Minibinder design against a bacterial glyoxalase

Target sequence: MPNLNGLLEAGLFVGNLSRARDFYERIIGLEKLKESEAGCVFIVAKGQLLLLISDQKARVPSRTPGGEVPPCVSGAGGTLGAGHMAFAVSEADLDRWRAHLESHGVEVLSEVVWEGGARSLYFRDPDGHLLELATPGLWGLDW

Starting binder: SSPVMEAWGGFIAELHAARPEEQAGVGKKYLQKQRDMLANGEAPSEDHEDLLRFFIDATEIMTKMLEQLQAEAN

Predicted complex (target, then binder):
């Protein structure tokens, strides 16, 4: 049984909470644990959460010239500094995932076949965050 | 930045730095801090009060999950 040696949660700032919630719930298929006007909590796997956080709610009211408000989405950088998130999927499911994404109007931007035979699909969520589905063998890891 | 966002960022940073056996305690500490912030009216706007309430809910869920994972590891 795998232990959780890594990420307990990932947070994504989203500009349209209801649109992002629908995407992660209906298209990615995540189970929703909590929903509010300011965010949403999904479970990705045992001990692994994805949080959506309303960028509109998170903005500091600016009353002074030159105040800095972090953007919801920066150019290549994303909202939490990573700009990118990967989900682990089985090799057997990857072609099914491609068909599923395409049937919901989600463009698959590329597929990469890594040395060693692992495969990745890349696409974007509604706020432009780069997402990846990756099969076993990437980084020498199995799942 | 606001105190609501600073407390959330601090929680996440401390959680990532903690040893696994300490993570539930970090959660409990920040849950109490967030509840105190709400009780003391420290959210600077209605929107940030909504965020604080969401962060309290999220922190509670995370803390309970960490406690369950700790119990299963034993």
């Amino acid at each position: 049984m795998p232990n959780l040696n890594g990420l307990l949660e990932a947070g994504l700032f989203v500009g349209n909470l209801s649109r992002a919630r629908d995407f992660y719930e209906r298209i990615i298929g995540l189970e929703k644990l909590k929903e509010s006007e300011a965010g949403c909590v999904f479970i990705v796997a045992k001990g692994q959460l994805l949080l959506l956080i309303s960028d509109q709610k998170a903005r500091v009211p600016s009353r002074t010239p030159g105040g800095e408000v972090p953007p919801c989405v920066s150019g290549a950088g994303g909202t939490l500094g990573a700009g990118h998130m990967a989900f682990a999927v089985s090799e057997a499911d990857l072609d099914r995932w491609r068909a599923h994404l395409e049937s919901h109007g989600v463009e698959v931007l590329s597929e990469v076949v890594w040395e060693g035979g692992a495969r990745s699909l890349y696409f974007r969520d509604p706020d432009g965050h780069l997402l990846e589905l990756a099969t076993p063998g990437l980084w020498g890891l199995d799942w | 930045s606001s105190p609501v966002m600073e407390a959330w960022g601090g929680f996440i940073a401390e959680l990532h730095a903690a040893r696994p056996e300490e993570q539930a305690g970090v959660g409990k500490k920040y849950l109490q801090k967030q509840r105190d912030m709400l009780a003391n009216g420290e959210a600077p706007s209605e929107d940030h009060e909504d965020l604080l309430r969401f962060f309290i809910d999220a922190t509670e869920i995370m803390t309970k999950m960490l406690e369950q994972l700790q119990a299963e590891a034993n």

The structures and binding outcomes described here were all predicted by computer rather than measured.

Trial 1 made Ser2Ala/Glu72Asp in the starting binder, and predicted binding was weaker. Position 2, in a loop, only grazed target Val60 with either side chain. Asp72, in helix 3, kept the salt bridge that glutamate had made with target Lys46. The shorter acid may have reached the lysine less comfortably, but the contacts did not explain the loss. The starting binder remained the working design.

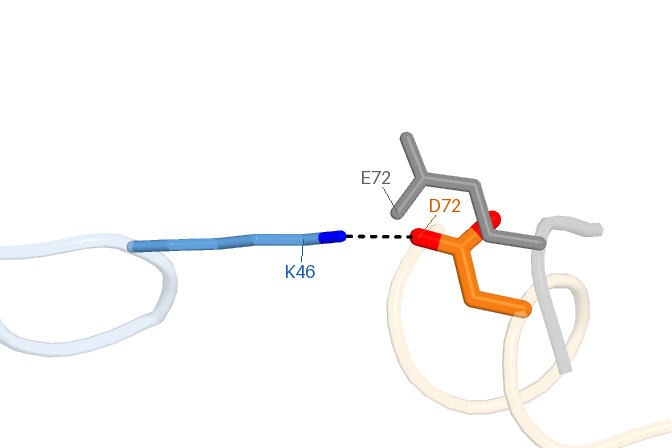
Glu72Asp beside target Lys46, with the old side chain in gray, the new one in orange and target residues in blue. Dashes in these pictures mark polar contacts in a single prediction; only those that persist from model to model count as bonds in the text.

Trial 2 introduced Asp47Glu in helix 3, which left predicted binding much weaker. Asp47 had lain against target Lys57 and formed a salt bridge with it, whereas the variant could not be placed on the target with confidence. Since glutamate preserved the charge, side-chain length probably mattered here too. The mutation was dropped.

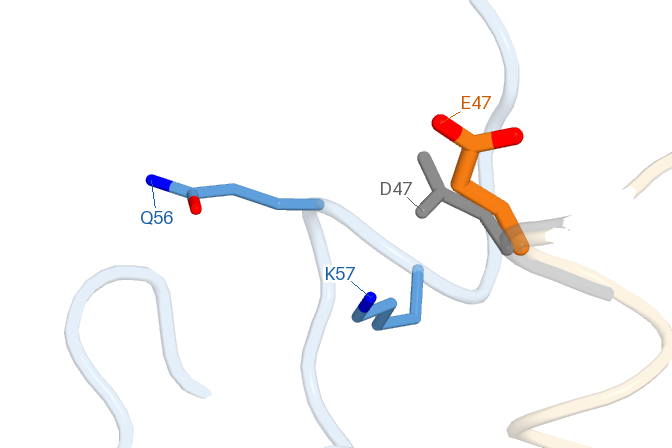
Asp47Glu with target Gln56 and Lys57.

Trial 3 tested Met62Val, also in helix 3. Predicted binding fell sharply, and no reliable complex emerged. Met62 had rested on target Leu8 and Glu9. Valine is shorter, branches next to the backbone and suits a helix less well, so it probably could not replace the long, flexible methionine. Met62 stayed.

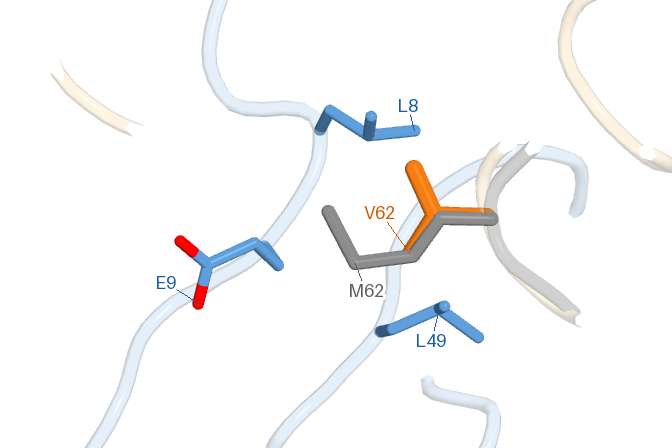
Met62Val overlaid on the earlier pose, with target Leu8, Glu9 and Leu49.

With Phe54Ile in trial 4, predicted binding was far weaker. The ring of Phe54, in helix 3, had covered target Ala38, Gly39, Cys40 and Val41, and without it the binder's position became uncertain. Small target residues like these leave a surface that a flat ring can lie against, and isoleucine, though hydrophobic, likely had the wrong shape. Phenylalanine was retained.

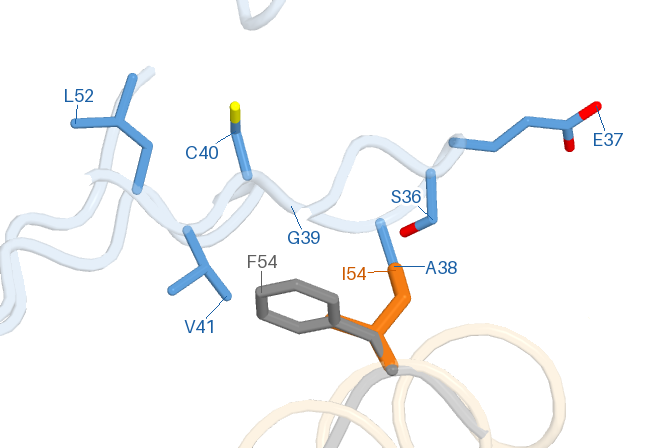
Phe54Ile overlaid on the earlier pose, with target Ser36 through Val41 and Leu52.

Trial 5 combined Trp8Ile/Ala58Val and weakened predicted binding greatly, leaving no dependable binding mode. Binder Trp8, in helix 1, had leaned on target Leu51, while binder Ala58, in helix 3, had just reached target Val41 and Leu51. Removing the large ring could have opened a gap, or valine could have crowded a tight spot. The two effects could not be separated, and neither mutation was kept.

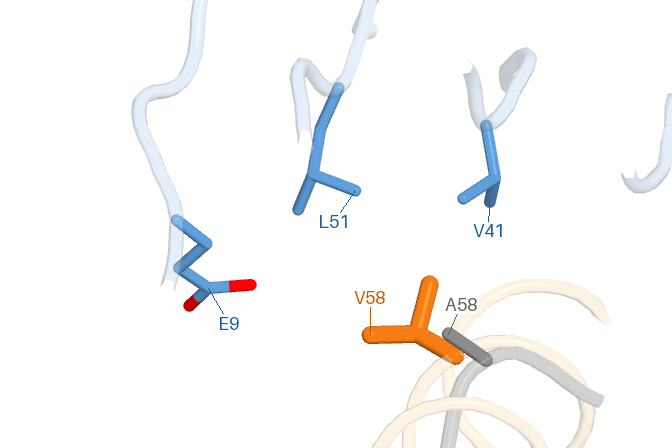
Ala58Val with target Glu9, Val41 and Leu51.

Trial 6 combined Gly9Ala/Pro44Glu, and predicted binding grew stronger. Neither position 9, in helix 1, nor position 44, in a loop, touched the target consistently before or after, so the contacts offered no explanation. Alanine favors a helix more than glycine does and may have steadied the fold, although the loop mutation could equally have contributed. Both entered the working design.

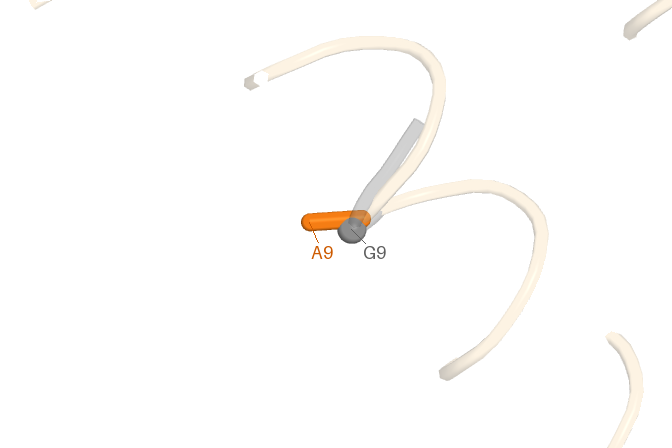
Gly9Ala, with no target residue near enough to draw.

Leu51Ala/Met65Glu, in trial 7, gave much weaker predicted binding and an unresolved interface. Both positions lay in helix 3. Binder Leu51 had packed against target Ala38, Lys57 and Ala58, and Met65 against target Leu7, Gly47 and Leu49. One mutation stripped away nonpolar surface and the other brought a charge to a largely nonpolar patch, so either could have been responsible. The pair was discarded.

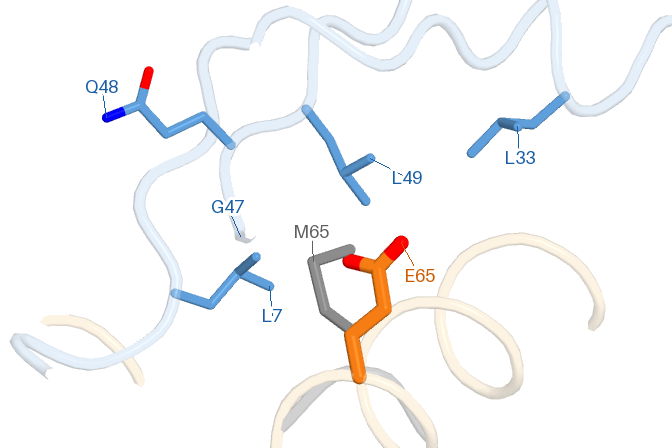
Met65Glu overlaid on the earlier pose, with target Leu7, Leu33, Gly47, Gln48 and Leu49.

Trial 8 placed Glu72Arg/Ala73Ser at the end of helix 3. The result was weaker predicted binding. Arginine replaced the salt bridge to target Lys46 with a close approach of like charges, while position 73 stayed off the target. The charge reversal was the likelier cause, and a contact gained between binder Leu15 and target Leu8 did not make up for it. The working design stood.

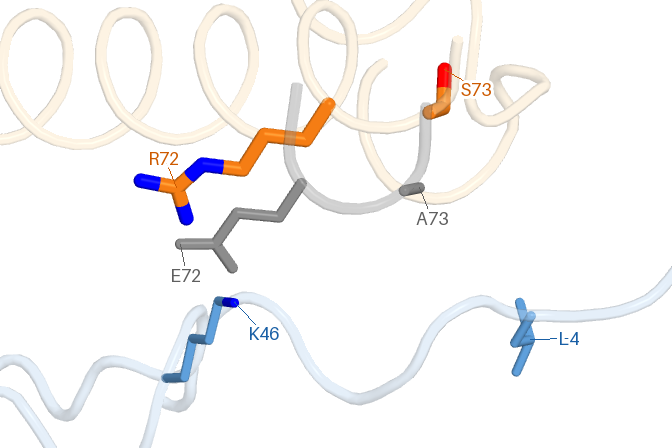
Glu72Arg/Ala73Ser with target Leu4 and Lys46.

Trial 9 tried Ala7Val in helix 1, and predicted binding was essentially unchanged. Neither side chain had a lasting contact with the target, which probably explained the tolerance. Binder Leu15 again settled against target Leu8, to no evident benefit. Valine was not adopted.

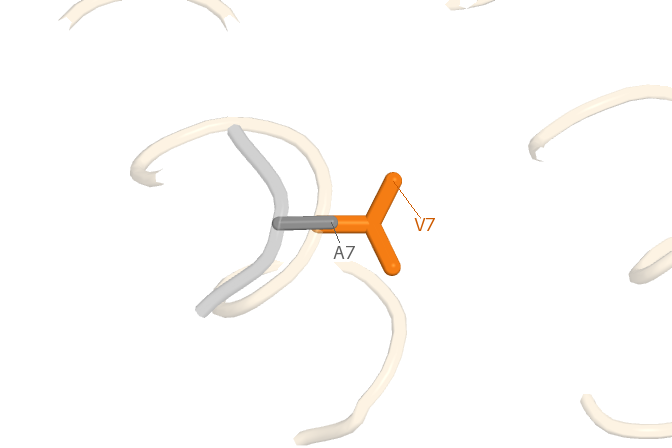
Ala7Val, with no target residue close enough to show.

In trial 10, Asp47Gly made predicted binding much weaker. Glycine only brushed target Lys57, giving up the aspartate's packing and salt bridge. Binder His48 also lost its hydrogen bonds to the backbone of target Lys57 and Arg59, and binder Pro20 left target Asn5. New packing by binder Leu15 on target Leu8 and His48 on target Ala58 did not compensate. Together with trial 2, this suggested that position 47 needed both the charge and the short reach of aspartate, which stayed.

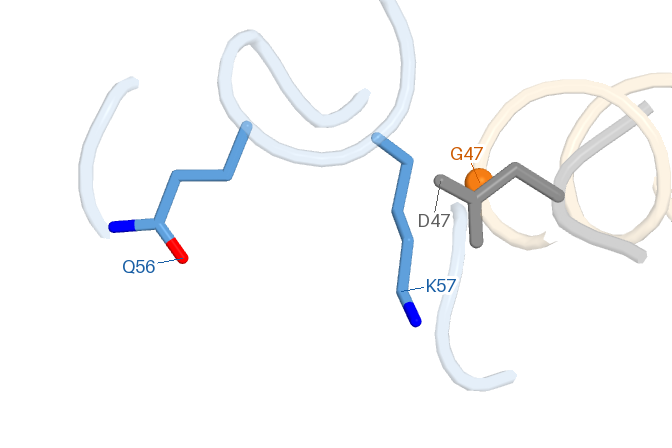
Asp47Gly with target Gln56 and Lys57.

Trial 11 made Gly10Ala in helix 1 and strengthened predicted binding. Position 10 had no regular target contact in either form, and binder Leu51 even lost its packing on target Lys57, so the gain did not show in the contacts. A stiffer helix 1, better able to present Met5 and Trp8 to the target, was a plausible reason. Ala10 joined the working design.

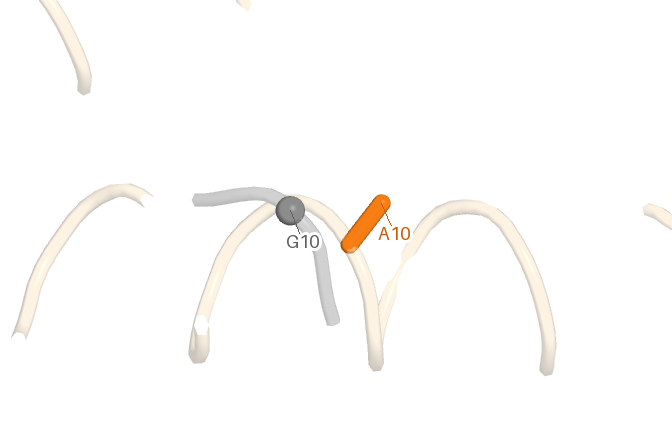
Gly10Ala, with no target residue within drawing range.

After Trp8Phe/Phe11Leu/Leu66Ala in trial 12, predicted binding was about the same. Phe8 kept the tryptophan's contact with target Leu51 and also reached target Leu80, while position 11 remained away from the target. Ala66, in helix 3, gave up the leucine's contact with target Leu8. Elsewhere, binder Gln23 and Met65 met target Leu7, binder Leu51 regained target Lys57, and Met62 lost target Glu9. Gains and losses may have cancelled, and a smaller aromatic ring seemed acceptable at position 8. None of the mutations was kept.

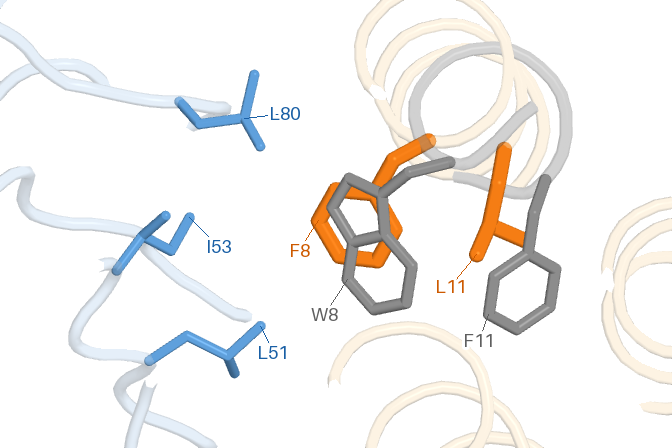
Trp8Phe/Phe11Leu with target Leu51, Ile53 and Leu80.

Trial 13 brought together Pro20Ser/Asp50Phe/Phe54Tyr. Predicted binding dropped steeply, and the model gave no trustworthy placement. Pro20, in helix 2, had touched target Asn5. Asp50, in helix 3, had packed and formed a salt bridge with target Lys57, despite lying near the like charge of target Glu37. Phenylalanine could not form that bridge, and tyrosine added a hydroxyl to the ring covering target Ala38 through Val41. Any of the three might have done the damage, and all were rejected.

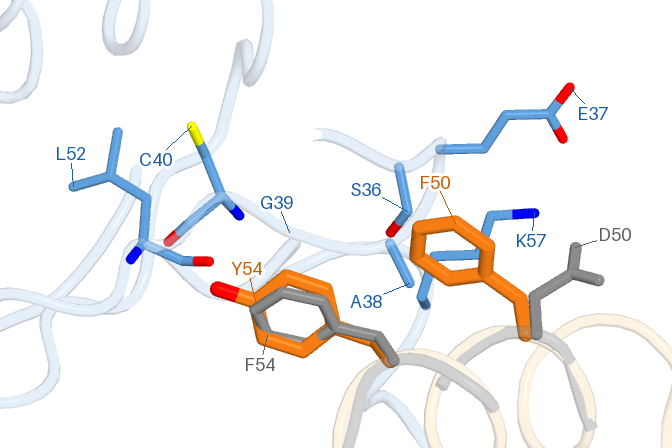
Phe54Tyr/Asp50Phe overlaid on the earlier pose, with target Ser36 through Cys40, Leu52 and Lys57.

Trial 14 paired Gln23His/His48Gln, with no appreciable change in predicted binding. Position 23, in helix 2, held no consistent target contact either way. His48, in helix 3, had hydrogen-bonded to the backbone of target Lys57 and Arg59, and glutamine kept only the Lys57 bond. Its amide apparently stood in well enough for the histidine ring, but the pair was not carried forward.

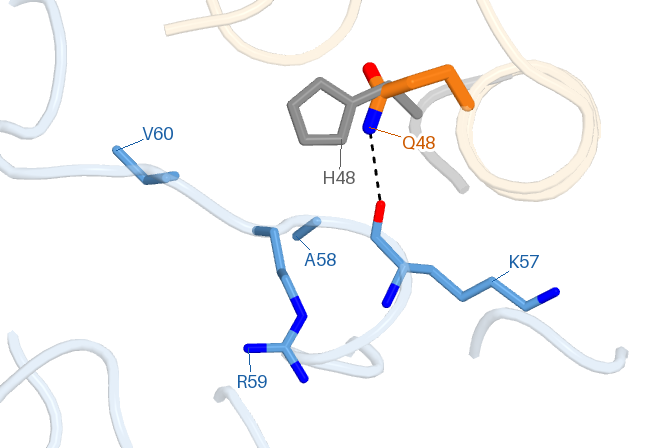
His48Gln with target Lys57, Ala58, Arg59 and Val60.

Trial 15 tested Ile12Thr/Leu15Met/Gln23His, and predicted binding came out stronger. In helix 1, Thr12 skimmed target Glu9 as isoleucine had, and Met15 touched target Leu8 more lightly than leucine had. His23 now packed against target Gly6 and Leu8. Binder Leu51 regained target Lys57 and binder Ala58 closed on target Leu51, while His48 lost its bond to target Arg59. Histidine had made no such contact in trial 14, so the helix 1 mutations may have made room for it, though no single mutation could be credited. All three passed into the working design.

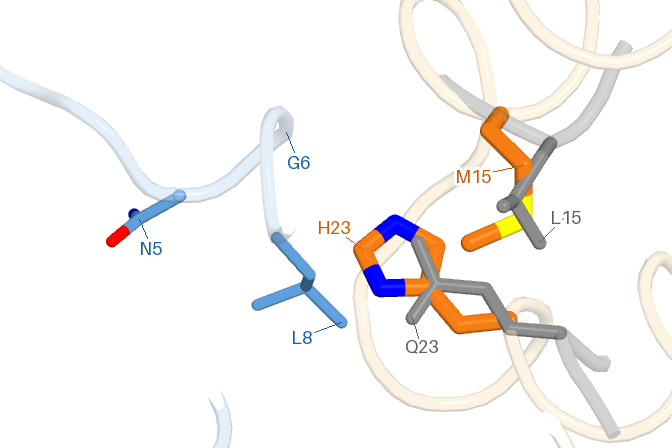
Gln23His/Leu15Met with target Asn5, Gly6 and Leu8.

His48Phe/Leu69Thr, both in helix 3, made predicted binding far weaker in trial 16, with no convincing docked structure. His48 had been hydrogen-bonded to the backbone of target Lys57 and Ala58, which a phenylalanine side chain cannot do. Leu69 had lain against target Lys46, and threonine offered less reach and less nonpolar surface. Either loss could have mattered, and both mutations were set aside.

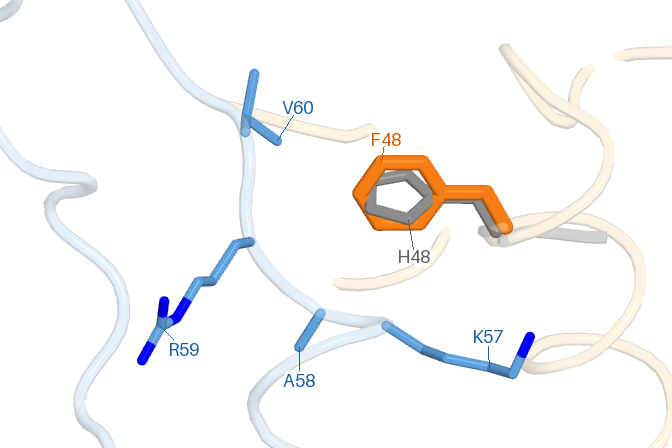
His48Phe overlaid on the earlier pose, with target Lys57, Ala58, Arg59 and Val60.

Trial 17 examined His48Gln alone, and predicted binding held roughly level. Glutamine again bonded to the backbone of target Lys57, this time giving up the bond to target Ala58. That supported the reading that a polar side chain able to reach the Lys57 backbone was sufficient here. The working design kept histidine.

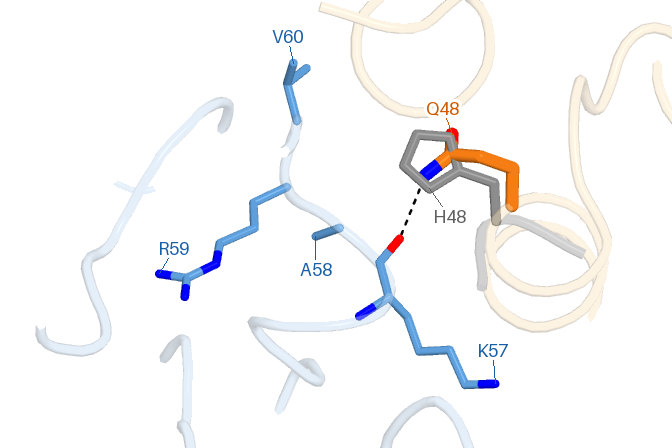
His48Gln beside target Lys57 through Val60.

Trial 18 put Asp47Arg/Asp50Ser/Leu69Lys into helix 3. Predicted binding was much weaker, and the binder found no well-defined position. The mutations removed the acids that had paired with target Lys57, set an arginine in place of one, and substituted lysine for the leucine next to target Lys46. Lost salt bridges and repulsion at both target lysines were likely causes, though their shares were unknown. The variant was abandoned.

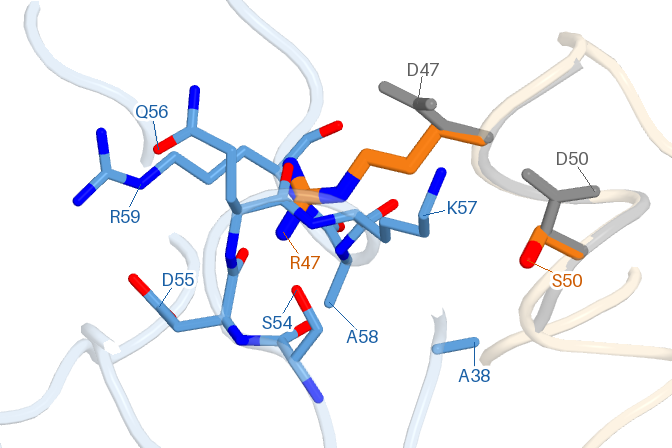
Asp50Ser/Asp47Arg overlaid on the earlier pose, with target Ala38 and Ser54 through Arg59.

Trial 19 made Val26Ile/Leu66Ala, which left predicted binding about where it was. Position 26, in helix 2, stayed clear of the target, and Ala66 again lost the contact with target Leu8. Binder Pro20 and His23 picked up target Gly6 and Leu7, respectively, and His48 recovered its bond to target Arg59. Meanwhile binder Ala58 lost target Leu51, and Met62 lost target Leu49. As in trial 12, Leu66 appeared dispensable when other contacts shifted. Neither mutation was retained.

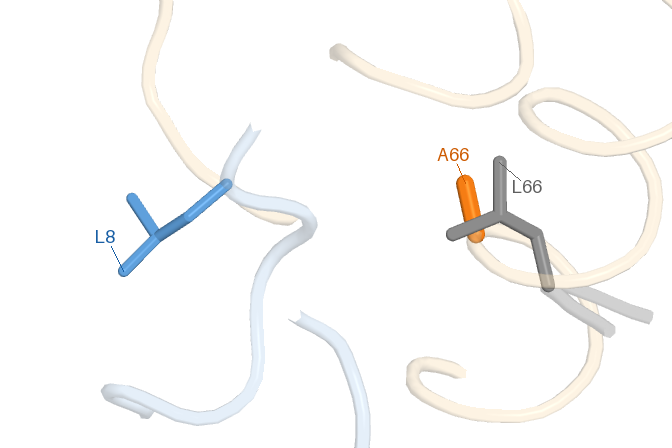
Leu66Ala with target Leu8.

The best design overall was the one from trial 15, carrying Gly9Ala/Gly10Ala/Ile12Thr/Leu15Met/Gln23His/Pro44Glu. Its predicted binding was much stronger than that of the starting binder, and its interface was modelled with confidence.

Final binder: SSPVMEAWAAFTAEMHAARPEEHAGVGKKYLQKQRDMLANGEAESEDHEDLLRFFIDATEIMTKMLEQLQAEAN

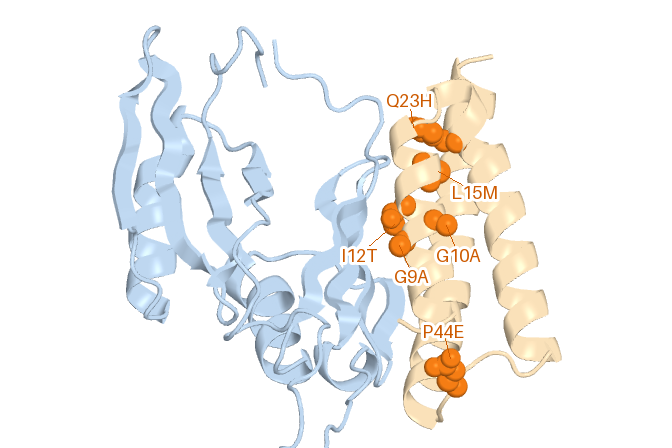
The final complex, with the target in pale blue, the binder in pale orange and side chains that differ from the start as orange spheres.

The predictions favored a binder whose helix 3 carried most of the interface. Single mutations made the clearest case for a short aspartate at position 47 against target Lys57, a phenylalanine at 54 over target Ala38 through Val41, and a long methionine at 62 near target Glu9 and Leu49. Position 48 accepted histidine or glutamine as a partner for the target backbone. Combined mutations gave less certain support for an acid at 50, nonpolar side chains at 51, 65 and 69, a small residue at 58, an aromatic ring at 8, and glutamate at 72 facing target Lys46. Binder Met5, Phe55, Asp57 and Ile61 also contacted the target but were never varied.

The predictions disfavored smaller branched side chains at 54 and 62, either lengthening or removing the acid at 47, and variants with positive charges near target Lys46 or Lys57. The gains in predicted binding all came with helix 3 left intact, in designs that replaced helix 1 glycines with alanine or brought binder His23 against target Gly6 and Leu8.